# Fitting a minibinder to a charged face of a LemA family protein

Arginine, lysine, aspartate and glutamate crowd this site on a bacterial LemA family protein, with nonpolar patches scattered between them. Charged groups are comfortable in water, so a binder that covers them must offer suitable partners while also fitting the greasy surface next door.

The target sequence: MNRLLLVAAFFVLVAGCTSSRQTVSSERPRSYVETADWLTRDIGLVDKHLIGDQFNLAEQEAERLVGYANDLAKFDPLRTGEEANDYHEFLAQCEDLRRSSDRLLYLIQQRRRESAKDQLGVVAARYNRISRAFGPGNEVSLHERPAEKLRGLDTRKLELPGELIPSR

The starting binder, a helical protein of 84 residues: SEEEKQADLLLEFLQENVAGNPEDVEEFMEVLKEIVEISKKVLDKYPDSKKAKKVLSEKYESLGDIALDNEDYEEAAEYYKKAI

Modelled complex:
Amino acid sequence: MNRLLLVAAFFVLVAGCTSSRQTVSSERPRSYVETADWLTRDIGLVDKHLIGDQFNLAEQEAERLVGYANDLAKFDPLRTGEEANDYHEFLAQCEDLRRSSDRLLYLIQQRRRESAKDQLGVVAARYNRISRAFGPGNEVSLHERPAEKLRGLDTRKLELPGELIPSR
Amino acid sequence: SEEEKQADLLLEFLQENVAGNPEDVEEFMEVLKEIVEISKKVLDKYPDSKKAKKVLSEKYESLGDIALDNEDYEEAAEYYKKAI
Repeated sequence: MNRLLLVAAFFVLVAGCTSSRQTVSSERPRSYVETADWLTRDIGLVDKHLIGDQFNLAEQEAERLVGYANDLAKFDPLRTGEEANDYHEFLAQCEDLRRSSDRLLYLIQQRRRESAKDQLGVVAARYNRISRAFGPGNEVSLHERPAEKLRGLDTRKLELPGELIPSR
Repeated sequence: SEEEKQADLLLEFLQENVAGNPEDVEEFMEVLKEIVEISKKVLDKYPDSKKAKKVLSEKYESLGDIALDNEDYEEAAEYYKKAI
């Protein structure tokens, strides 16, 4: 039973990822740095519009994001003269980013808000890794969260500490 | 019960689970896994909690999606199975 459900879900996801690559923007980035800049812009816009339940806007931005993620590998990264292993790693990370971006678009098209928010975290993390390793170092920050409050949370009581309750 | 309402508030807080500056996918996955473990604890204490069941299912599905993106197909299958 569970294997049939997993196969069906896998088949649908694969088909969606392979068939949606017609979303290339009429505006084309002209350099690695410009592509990276436009990626950070659209990641931020998807984040904003997912929070605001604006799925039509988020979809348009994710479509552009997929296009720019695909374009990034077509440019030389900022580190010239890279060793073959370093370039292979760059291409591998770009492919990871592209796959994650395709899935993000799919989840947005399905109006799967919470799953899309989680997937955007993956997209941001993968972009940030590329930007840190290969340039230009313009990392993206998603919607502000009190991550440090989560780290200190004592879950034995299964309650939200009073200091974390808003305006209480 | 009042204690269950407090657990639901904890889960609602945890659903704002995206790190503000994700460093890498592995760190992000650990945040999702922490939310899963907390949701399981709520279900252990309150087996009829609809909030805990919903959060648990959604986070297992997200972990499955991430595993699928990593081409870890066996891991993805296990997460999706748990999401049901």

All structures and binding effects here are model predictions, and experiments might tell a different story. Each mutant is made from, and compared with, the working design, meaning the best one so far.

## Q to H at position 15, K to A at 59, L to M at 68, Y to F at 73

This mutant is predicted to impair binding severely, and it has no reliable pose. In the starting binder, K59 on helix 3 forms a salt bridge with target D118, which alanine cannot do. The other edited residues make little or no contact, so the lost charge is a likely, though not isolated, cause.

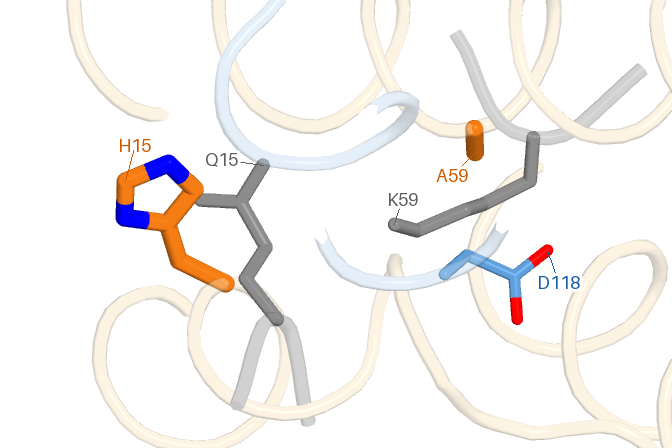
Q to H at position 15 and K to A at position 59, with old side chains in gray, new ones in orange and target D118 in blue. Each close-up shows one of several predicted models, with close polar atoms joined by dashes; the discussion ignores those that don't recur across predictions.

## K to F at position 59

Alone, this edit is also predicted to impair binding severely. Phenylalanine offers target D118 an uncharged ring in place of a positive partner, and the binder can no longer be placed with confidence. The salt bridge appears to be an anchor.

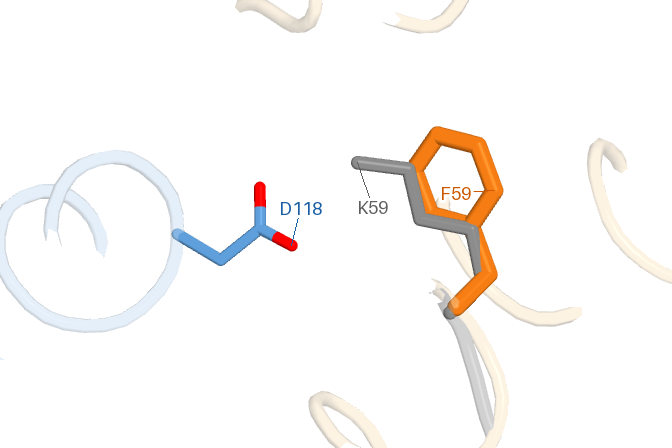
K to F at position 59, laid onto the earlier pose beside target D118.

## E to M at position 23, F to W at 28, E to A at 34, I to V at 66

Predicted binding is essentially unchanged, and the edits are not kept. On helix 2, F28 lies against target D118, G121 and V122. Tryptophan gives up V122 but hydrogen bonds to the D118 backbone. The binder's M23 gains a backbone hydrogen bond to target R132, while helix 1 loses some packing as the pose shifts. Gains and losses may cancel.

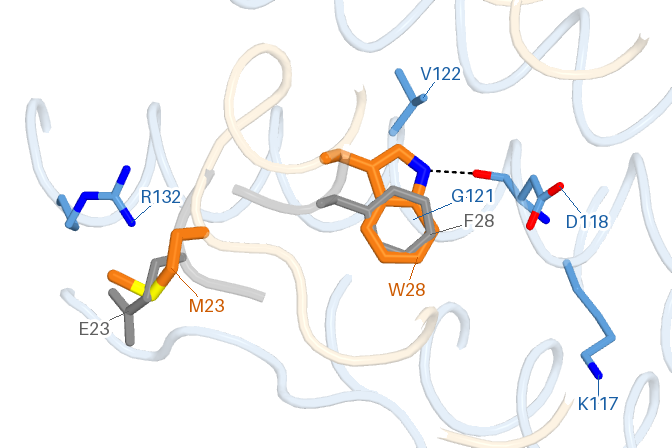
F to W at position 28 and E to M at position 23, with target D118, G121, V122 and R132.

## D to T at position 24, K to G at 45, S to P at 62, D to A at 69

These edits are predicted to impair binding greatly, leaving no credible pose. Alanine removes a carboxylate that engages target S100, R103 and Q119. Proline removes a hydrogen bond to target D118 and may distort helix 3, while glycine may loosen helix 2. Any of these could contribute.

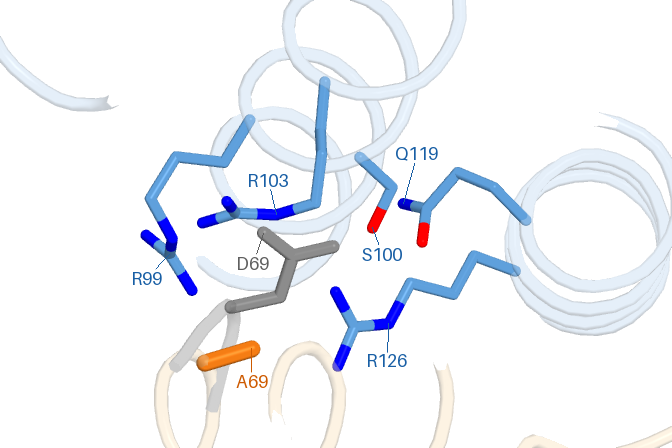
D to A at position 69, laid onto the earlier pose with target R99, S100, R103, Q119 and R126.

## V to D at position 25

This edit probably impairs predicted binding. The valine, on helix 2, rests against target R126, and aspartate adds a salt bridge to it. However, the pose shifts and helix 1 loses contacts with target E159 and L160. The new charge pair may not repay the cost of pulling aspartate out of water.

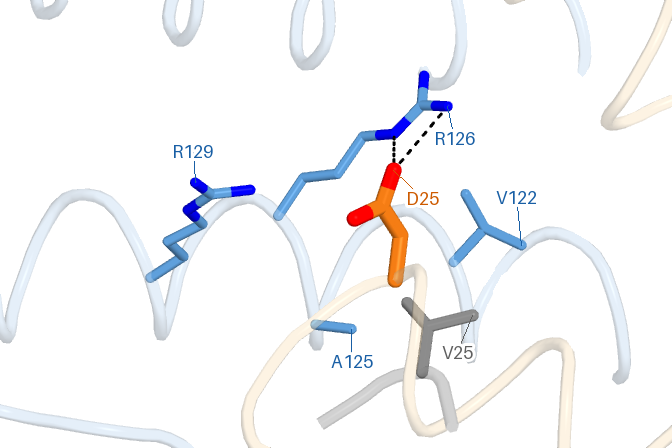
V to D at position 25, with target V122, A125, R126 and R129.

## F to N at position 13, L to M at 14, D to R at 69, Y to F at 80

The combination is predicted to impair binding. Arginine at 69 turns a salt bridge with target R103 into a meeting of like charges. On helix 1, asparagine touches target L150 but gives up the ring's contacts with target L160 and L164, and methionine finds no steady partner. Repulsion and poorer nonpolar packing are both plausible causes.

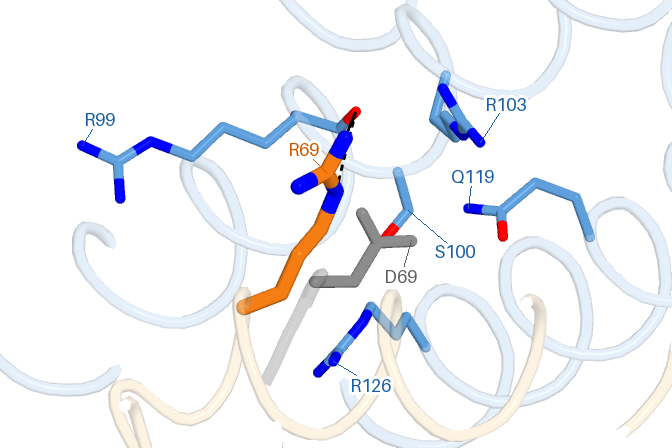
D to R at position 69, with target R99, S100, R103, Q119 and R126.

## E to K at position 16

Reversing this charge on helix 1 leaves predicted binding about the same. The binder's backbone hydrogen bond to target R145 fades to a glancing contact, while its E27 gains a salt bridge with target R151, perhaps in compensation. The starting sequence remains the working design.

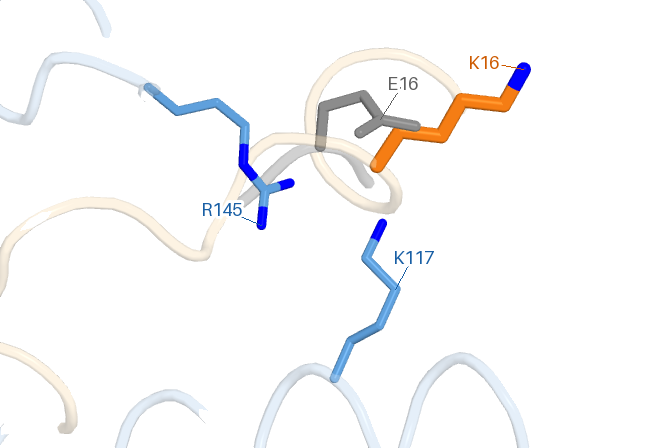
E to K at position 16, with target K117 and R145.

## F to L at position 28

This edit is predicted to improve binding, and it enters the working design. Leucine keeps the ring's contacts with target G121 and V122 but no longer presses against D118. The pose shifts, bringing binder E12 into a salt bridge with target K149 and binder I38 against target L164, at the cost of some helix 1 packing. A compact nonpolar side chain may let the binder settle better against the target helix.

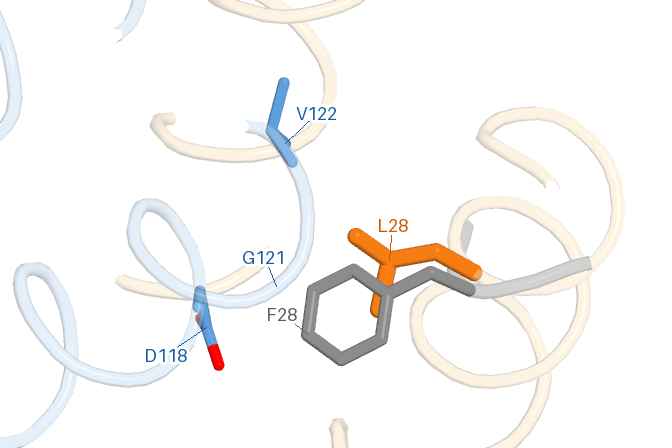
F to L at position 28, with target D118, G121 and V122.

## F to L at position 13, E to A at 23, E to L at 34, K to S at 59

Predicted binding is badly impaired, with no dependable pose. The binder's F13 had been nestled among target A147, L150 and P166, and leucine offers less surface there. Serine also removes the salt bridge to target D118, which may be enough to explain the loss.

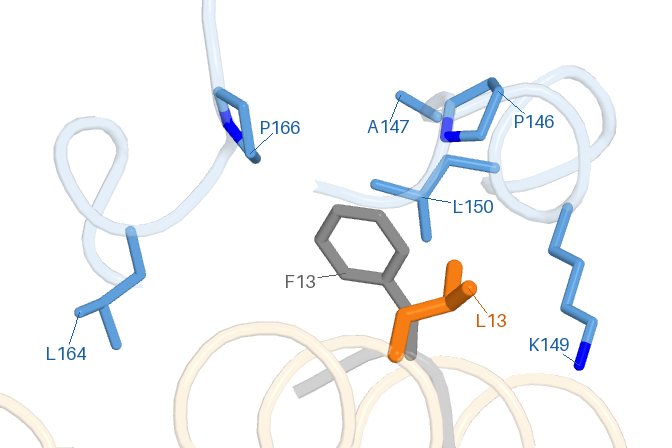
F to L at position 13, laid onto the earlier pose with target A147, L150 and P166.

## Q to N at position 15, N to Y at 17, K to T at 45, K to Y at 59

This mutant is expected to impair binding sharply, and its placement is uncertain. Binder Q15, N17 and K45 only brush the target in the working design. Suspicion again falls on position 59, where tyrosine cannot balance the charge of target D118.

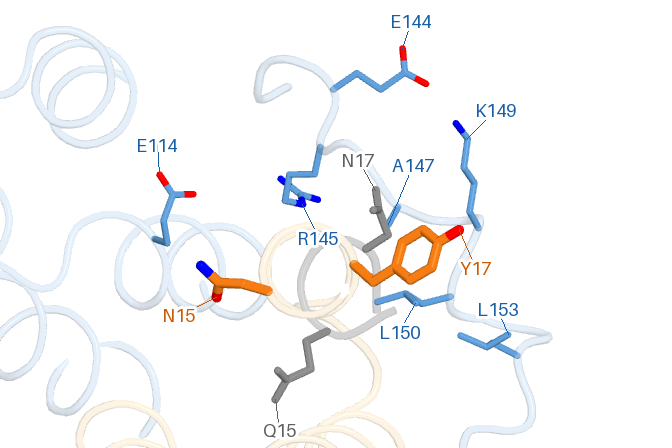
N to Y at position 17 and Q to N at position 15, with target E114, E144 and R145.

## L to A at position 14, L to E at 32, K to L at 45, L to A at 68

Together, these edits are predicted to impair binding severely, and no convincing complex emerges. None of the original residues does more than graze the target, so lost contacts do not explain the result. Replacing helical leucines with small or charged residues may weaken the binder's own fold.

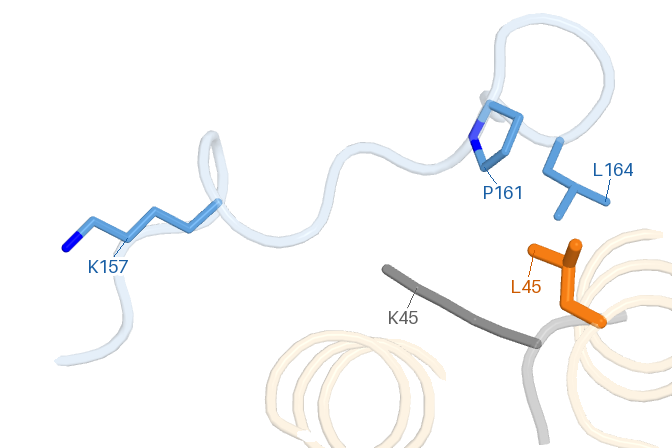
K to L at position 45, with target K157, P161 and L164.

## G to L at position 20, E to D at 34, D to E at 65, L to F at 68

This mutant is predicted to improve binding, and all its edits are carried forward. On helix 3, D65 only leans on target R103. Glutamate, one carbon longer, forms salt bridges with target R103 and R112 and touches L107. The new F68 ring also lies against target R103, although binder D69 loses its bridge to that arginine.

Elsewhere, the loop leucine at 20 meets target E144, and aspartate at 34 skims target L164. The longer reach at 65 is an attractive explanation, but no single edit can take the credit.

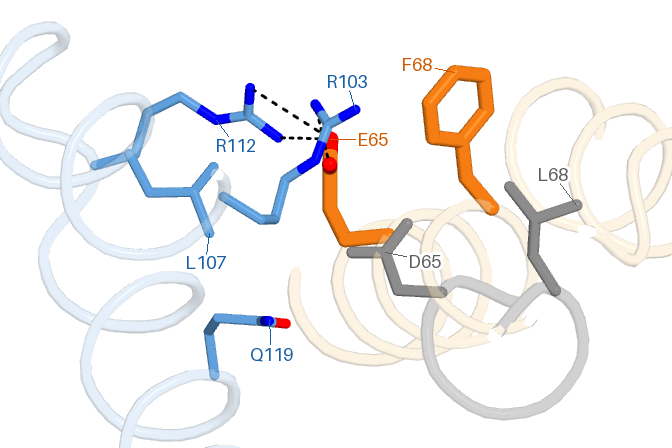
D to E at position 65 and L to F at position 68, with target R103, L107, R112 and Q119.

## L to F at position 9, A to V at 19, L to H at 28, E to D at 65

These edits are predicted to impair binding. Aspartate at 65 still pairs with target R103 but no longer reaches R112 or L107. Histidine at 28 trades packing against target V122 for a hydrogen bond to the D118 backbone. Either loss could matter, whereas positions 9 and 19 make little contact before or after.

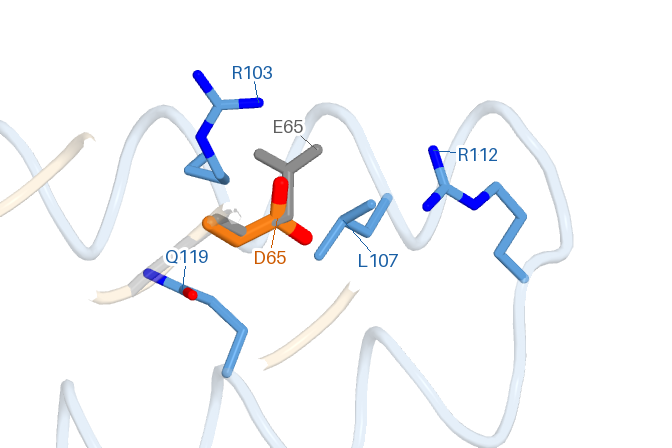
E to D at position 65, with the old binder laid onto the new pose beside target R103, L107, R112 and Q119.

## E to S at position 16, E to Q at 58, F to W at 68, E to S at 71

Predicted binding holds roughly steady, so the working design stays. Serine at 16 gives up the salt bridges that glutamate now makes with target R145 and K149, and positions 68 and 71 lose their contacts. Glutamine at 58 removes a like-charge pairing with target E114 and hydrogen bonds to target D118, which may offset those losses.

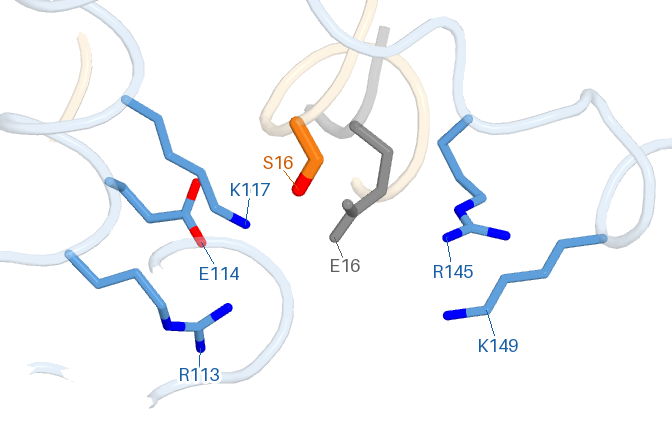
E to S at position 16, with target E114, K117, R145 and K149.

## E to D at position 71

Shortening this loop residue is predicted to impair binding, even though its packing against target R99 becomes a salt bridge. Binder Q6 loses hydrogen bonds to the target backbone at G152 and D154, but it also does so in the previous mutant without a net penalty. The contacts leave this result unexplained.

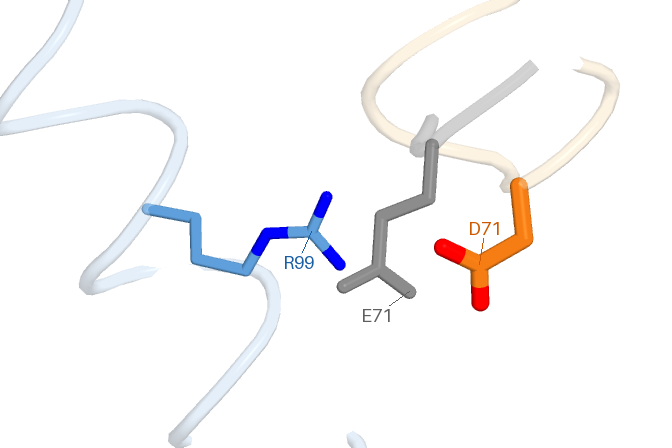
E to D at position 71, with target R99.

## L to F at position 20, L to M at 28, I to V at 35, E to R at 71

This set is predicted to impair binding and is not kept. Arginine at 71 puts a positive charge beside target R99, and methionine at 28 leaves target G121 and V122 for D118. Both are likelier causes than phenylalanine at 20, which retains the contact with target E144. Position 35 stays off the interface.

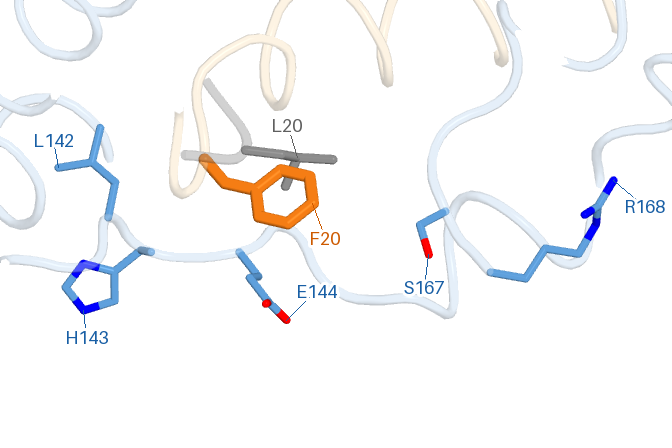
L to F at position 20, with target L142, H143 and E144.

## What this target wants from a binder

The best design overall combines G to L at position 20, F to L at 28, E to D at 34, D to E at 65 and L to F at 68. It is predicted to bind far better than the start.

Its sequence: SEEEKQADLLLEFLQENVALNPEDVEELMEVLKDIVEISKKVLDKYPDSKKAKKVLSEKYESLGEIAFDNEDYEEAAEYYKKAI

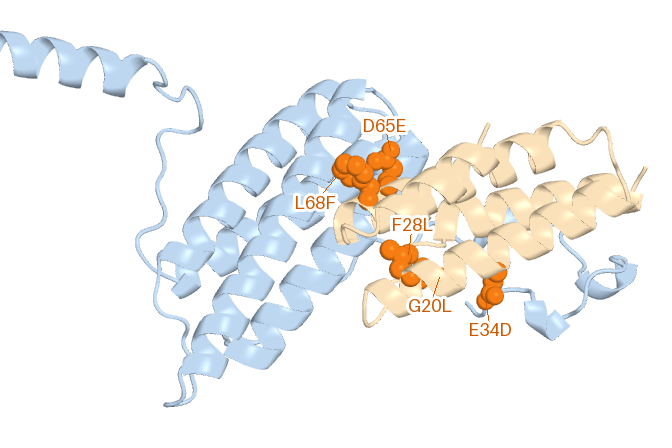
The whole final complex, with the target in pale blue, the binder in pale orange and side chains that differ from the start as orange spheres.

The predictions favor matched charges along the binder's helix 3. Lysine at 59 pairs with target D118, and every mutant lacking it fares far worse. Glutamate at 65 spans target R103 and R112, while aspartate at 69 pairs with target R99 and R126. Serine at 62 and phenylalanine at 68 add a hydrogen bond and packing, though only position 59 on this helix is tested alone.

Nonpolar contacts complete the fit. Compact leucine at 28 is favored over phenylalanine against target G121 and V122, while binder L10 and F13 cover target leucines 150, 153 and 158.

The predictions argue against aspartate at 71 and probably at 25, despite the salt bridges it gains. Less directly, they discourage positive charges at 69 and 71, proline within helix 3, and stripping leucines from the binder's helices.